# Nanobody mutants against ribosomal protein bS20

The target is small ribosomal subunit protein bS20 from an Alphaproteobacteria bacterium.

Target sequence: MANLLQSKKRIRANARRAEVNKSRKSRIRTFVKNVELALESGNAEEASAALKAAQPELMRGVTKGVMHKKTASRKVSRLAKRVKALSA

Starting nanobody, numbered sequentially along the chain: EVQLVESGGGLVQAGGSLRLSCAASGFTFSGKFMYWYRQAPGKEREWVAAIFSLGNTQYADSVKGRFTISRDNSKNTVYLQMNSLKPEDTAVYYCNVWARVRGGPLESYWGQGTQVTVSS

All structures and binding outcomes here come from computed models of the complex, not from measurements.

1. F33L changes a CDR1 phenylalanine that rests against target residues E46, A49 and A50. Is this mutant worth synthesizing for tighter binding? Prediction: Yes, it is expected to bind better than the starting nanobody. Leucine keeps the contacts with target E46 and A50, though not A49. A smaller hydrophobic side chain may fit this stretch of helix more comfortably. The F33L mutant becomes the current lead.

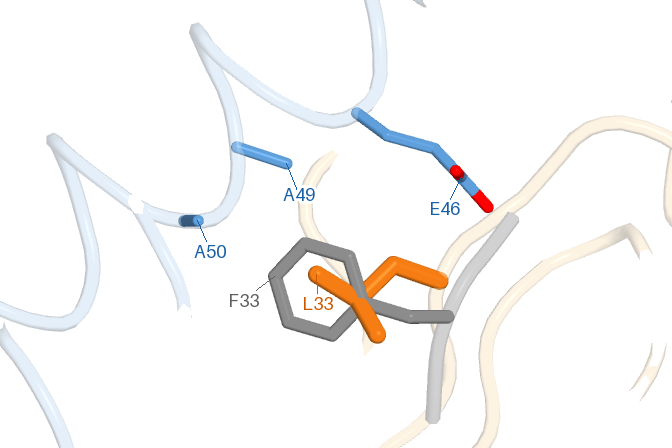
F33L is shown with the old side chain in gray, the new one in orange and target residues E46, A49 and A50 in blue. In every panel, a dashed line is a polar contact in that particular model; the discussion ignores those that don't recur across predictions.

2. L106K replaces a CDR3 leucine that lies against target S48 and K52. How does this mutant bind compared with the current lead? Prediction: It binds far more weakly in the model. No reliable bound arrangement emerges, so its contacts are unknown. Lysine plausibly gives up hydrophobic packing while bringing a positive charge close to target K52. The nanobody keeps L106.

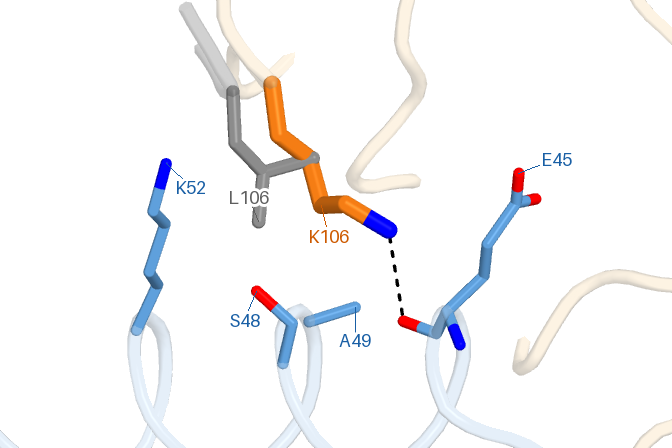
L106K is shown with target residues E45, S48, A49 and K52.

3. K32N alters a CDR1 lysine that touches target E45 and forms a salt bridge with it. What happens to binding? Prediction: It probably stays level. Asparagine only grazes target E46, but nanobody R100 now forms a salt bridge with E45, and nanobody W47 gains contact with target R27. These gains may offset the lost lysine interaction. The mutation is not carried forward.

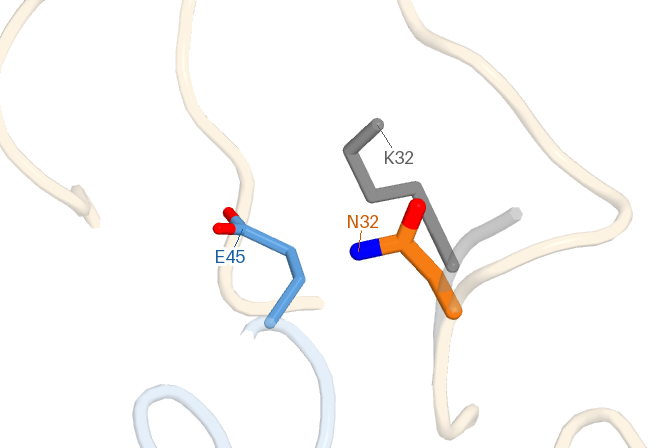
K32N is shown with target residue E45.

4. Y35R swaps out a CDR1 tyrosine that sits against target A53. How does it change affinity? Prediction: It probably lowers it sharply. The model cannot place this mutant on the target with confidence. An alanine methyl group offers a ring some nonpolar surface but offers a charge no partner, which may be why arginine fares badly. Tyrosine stays.

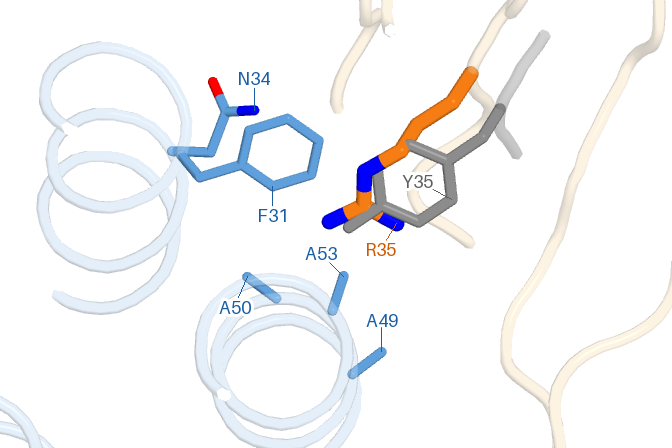
Y35R is shown with target residues F31, N34, A49, A50 and A53.

5. Q58N shortens a CDR2 glutamine that contacts target N34 and L37 in the current lead. Is this mutant worth making if the goal is tighter binding? Prediction: Probably not, as computed binding looks unchanged. Asparagine hydrogen-bonds to target N34 and still touches L37. The bond may add little because both polar groups could otherwise pair with water. The nanobody retains Q58.

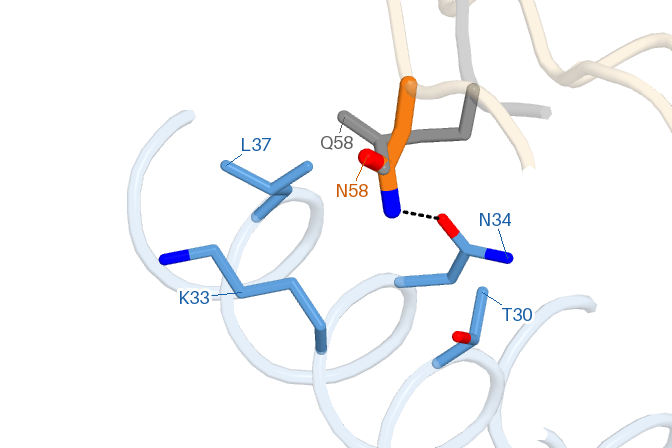
Q58N is shown with target residues T30, K33, N34 and L37.

6. L33D puts aspartate in place of the CDR1 leucine that meets target E46 and A50. How does binding compare with that of the current lead? Prediction: It is expected to be much weaker. The complex is too uncertain for contacts to be read. A carboxylate would probably be repelled by target E46 and be costly to bury against A50. Leucine is kept.

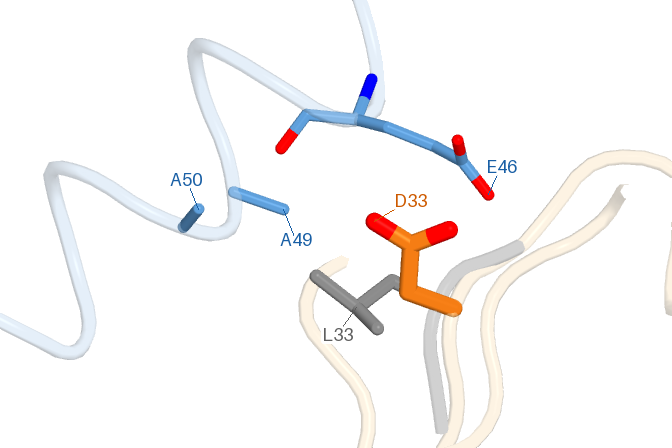
L33D is laid onto the earlier design's pose, with target residues E46, A49 and A50.

7. S53K replaces a CDR2 serine that hydrogen-bonds to target N43 and E46, with a further bond to E46 through the backbone. What happens to binding with lysine here? Prediction: It probably deteriorates. The backbone bond survives and lysine leans against target E46, but the other two hydrogen bonds vanish and no salt bridge forms. A short, well-placed hydroxyl seems more useful here than an opposite charge. Serine stays.

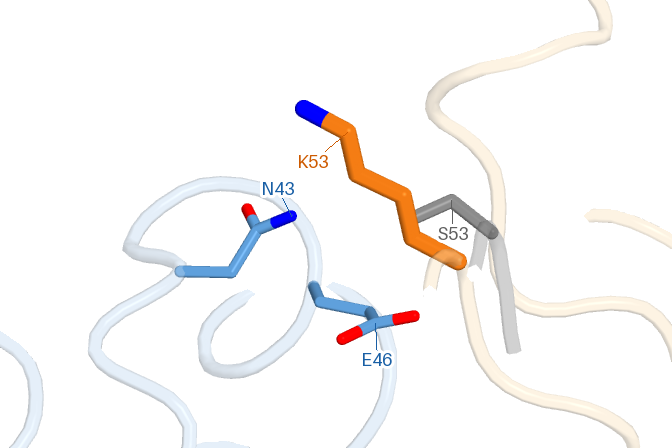
S53K is shown with target residues N43 and E46.

8. Q58L puts a hydrophobic side chain where the CDR2 glutamine touches target N34 and L37. How does it affect affinity? Prediction: It probably leaves it unchanged. Leucine settles against target T30, K33 and N34, while nanobody S53 loses its hydrogen bond to target N43. Taken with Q58N, this suggests that the position accepts modestly sized side chains, polar or not. The mutation is set aside.

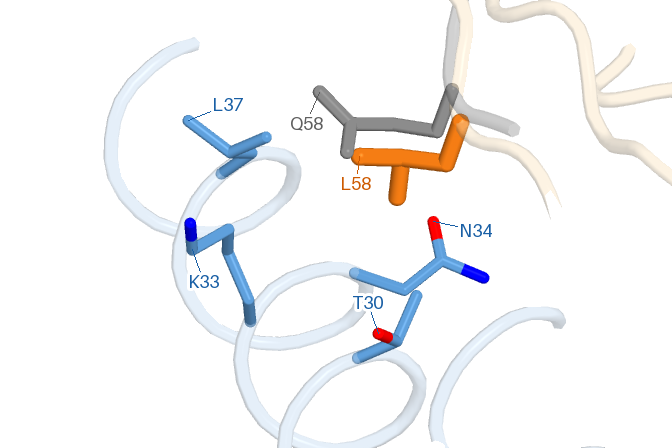
Q58L is shown with target residues T30, K33, N34 and L37.

9. L33K substitutes lysine for the CDR1 leucine lying against target E46 and A50. Would this mutant be worth synthesizing to tighten binding? Prediction: No, it probably binds far worse. No dependable complex is found, even though target E46 might seem a natural partner for lysine. Since aspartate also fares badly, the position appears to need nonpolar packing and to reject either charge. The current lead is unchanged.

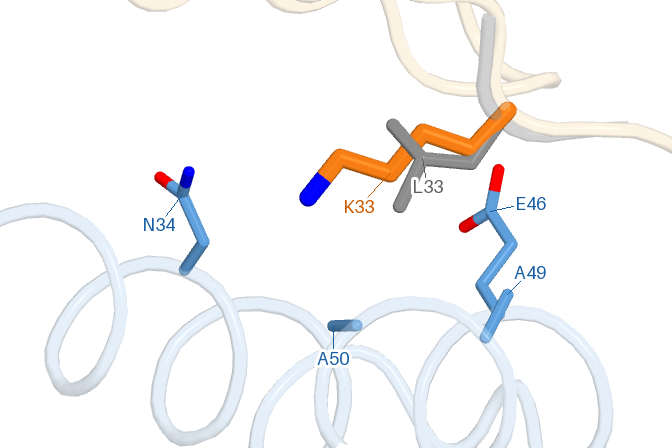
L33K is laid onto the earlier design's pose, with target residues N34, E46, A49 and A50.

10. F52K changes a CDR2 phenylalanine that spans target N34, L37, A38 and E46. How does the mutant bind relative to the current lead? Prediction: Its modelled binding is far weaker. Its placement on the target is uncertain. Target L37 and A38 form a hydrophobic patch, and covering it with a charged side chain probably costs more than nearby E46 can repay. The mutation is dropped.

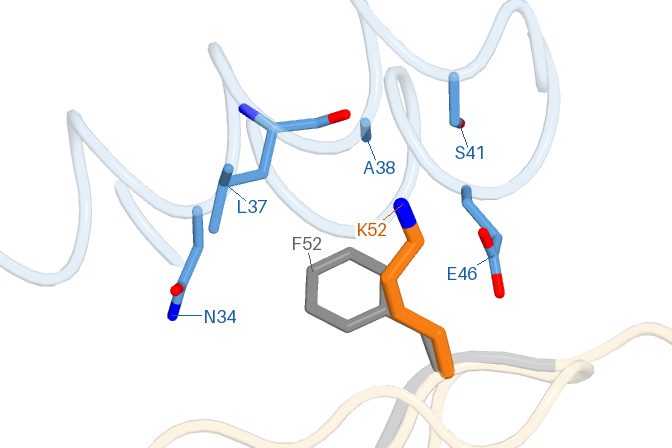
F52K is laid onto the earlier design's pose, with target residues N34, L37, A38, S41 and E46.

11. K32Y brings tyrosine to the CDR1 position where lysine forms a salt bridge with target E45. What happens to binding when the nanobody carries it? Prediction: It probably improves greatly. Tyrosine lies against target E45 and hydrogen-bonds to it. Nanobody R100 gains a salt bridge with E45, and nanobody L33 a backbone hydrogen bond to target E46. Meanwhile, nanobody E44 loses its salt bridge with target R60, and nanobody Q58 loosens from target L37. The R100 bridge also appears with K32N, so the advantage more likely comes from the tyrosine's own contacts and the added backbone bond. K32Y joins F33L in the current lead.

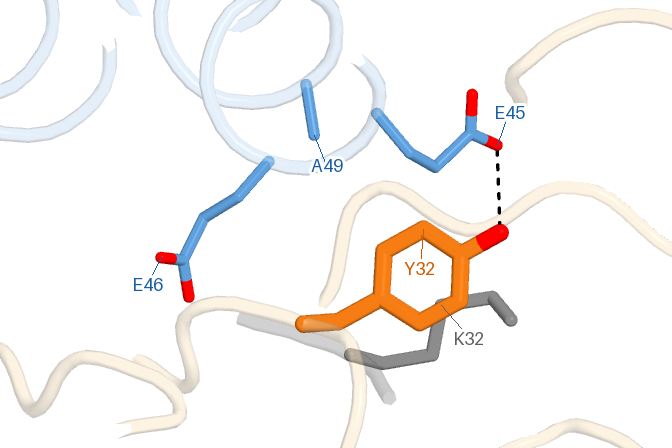
K32Y is shown with target residues E45, E46 and A49.

12. W98L replaces a CDR3 tryptophan that covers target A49, K52 and A53. How does it change affinity? Prediction: It probably lowers it by a wide margin. Leucine touches the same three residues. Nanobody Y35 loses contact with target A53, and nanobody G31 gains a backbone hydrogen bond to target N43. Disturbed packing around Y35 may contribute, but the contacts do not explain so large a drop. Tryptophan is retained.

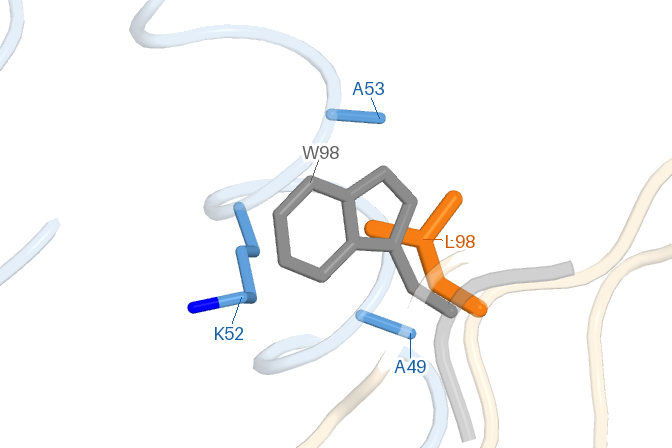
W98L is shown with target residues A49, K52 and A53.

13. Q58Y enlarges a CDR2 residue that now only brushes target T30, K33, N34 and L37. Is this mutant worth making for tighter binding? Prediction: No, it probably binds worse. Tyrosine does pack against target L37, so the contacts give no clear cause. Its bulky ring may be harder to accommodate than the smaller side chains tolerated here. Glutamine stays.

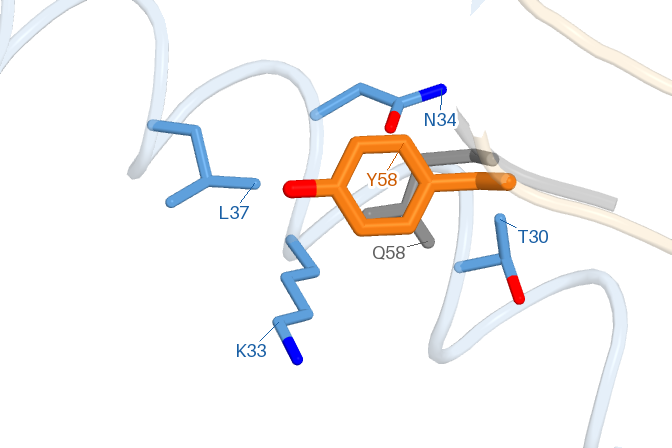
Q58Y is shown with target residues T30, K33, N34 and L37.

14. F52L puts leucine in place of the CDR2 ring that contacts target N34, L37, A38 and E46. How does this mutant bind compared with the current lead? Prediction: It is expected to bind more tightly. Leucine holds on to target L37, A38 and E46. Nanobody L33 now reaches target N34 and A49, and nanobody G31 makes a backbone hydrogen bond to target N43. Unlike lysine, leucine keeps the position hydrophobic, and its smaller size may let CDR1 settle closer. F52L is added to the current lead.

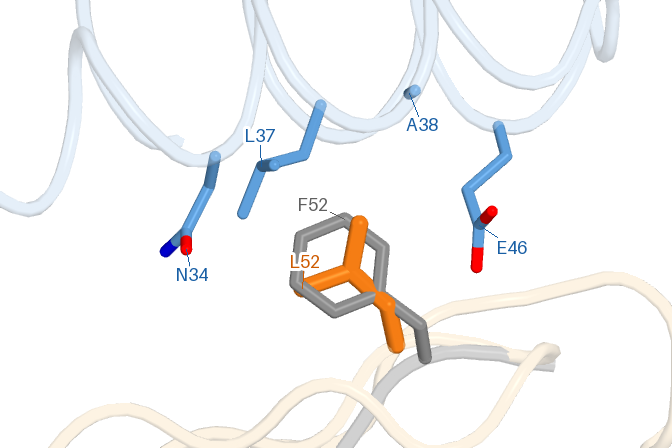
F52L is shown with target residues N34, L37, A38 and E46.

15. Q58Y is now made in the nanobody carrying F52L, where the glutamine rests on target T30. What happens to binding in this setting? Prediction: It probably deteriorates severely. Tyrosine contacts target K33 and L37 instead of T30. That shift alone does not account for the size of the loss, though a ring here may disturb the fit of the surrounding loop. The current lead keeps Q58.

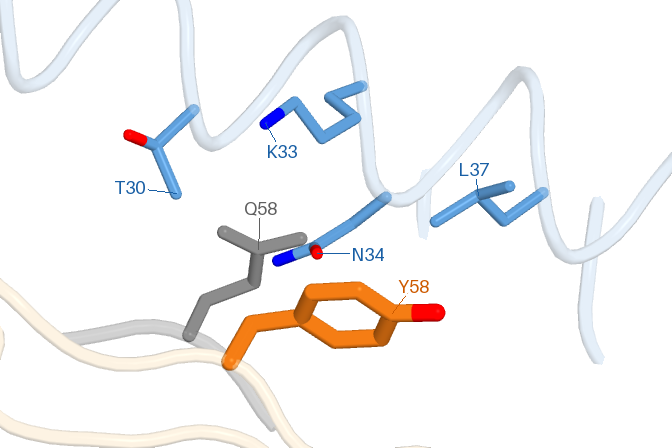
Q58Y is shown with target residues T30, K33, N34 and L37.

16. W98Q introduces a polar amide where the CDR3 tryptophan lies over target A49, K52 and A53. How does it affect affinity? Prediction: It probably leaves it about the same. Glutamine reaches all three residues, so an aromatic ring seems dispensable. Its unbranched stem may adapt better than leucine's branched side chain, although their matching contacts cannot settle the matter. The mutation is not carried forward.

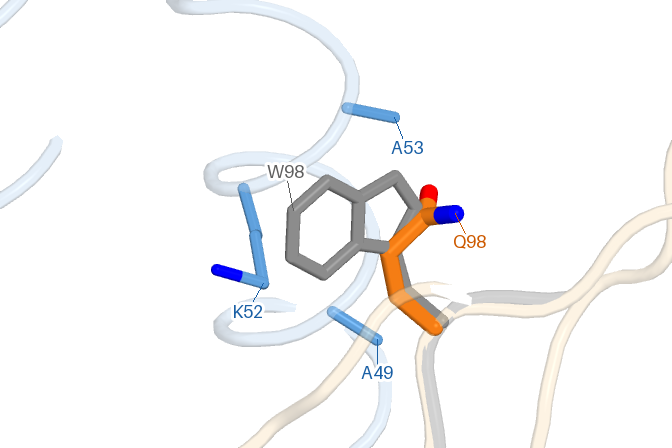
W98Q is shown with target residues A49, K52 and A53.

The best design in the series combines K32Y, F33L and F52L. It has a confidently modelled interface and is predicted to bind far better than the starting nanobody.

Final sequence: EVQLVESGGGLVQAGGSLRLSCAASGFTFSGYLMYWYRQAPGKEREWVAAILSLGNTQYADSVKGRFTISRDNSKNTVYLQMNSLKPEDTAVYYCNVWARVRGGPLESYWGQGTQVTVSS

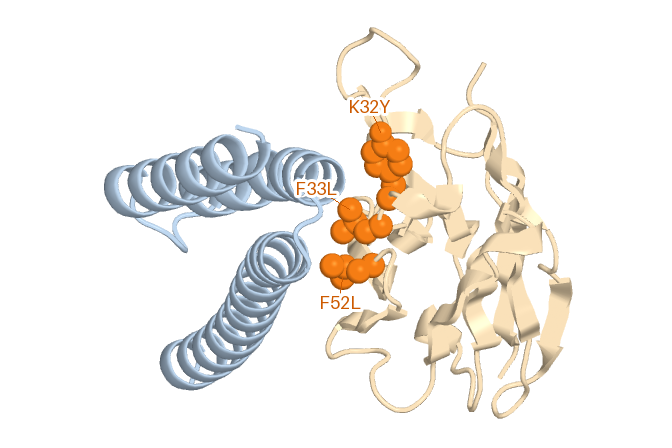
The whole final complex is shown with the target in pale blue, the nanobody in pale orange and the side chains changed by K32Y, F33L and F52L as orange spheres.

Against this helical face of bS20, the predictions favor compact hydrophobic side chains flanked by well-placed hydrogen bonds. Leucine is preferred to phenylalanine at nanobody position 33, over target A49 and A50, and at position 52, over target L37 and A38. Target E45 is best served by tyrosine at nanobody position 32 alongside R100, and target E46 by the small nanobody S53. The models also favor keeping nanobody Y35 against target F31 and A53, and nanobody L106 against target S48, A49 and K52. Framework residues E44, W47 and D61 of the nanobody add contacts, but no mutant tests their importance.

Nanobody position 98 accepts tryptophan or glutamine, and position 58 tolerates glutamine, asparagine or leucine in the setting tested. The predictions argue against leucine at 98, tyrosine at 58 and lysine at 53. Above all, they disfavor the charged residues tried at packing positions 33, 35, 52 and 106, even where an opposite charge lies nearby on the target.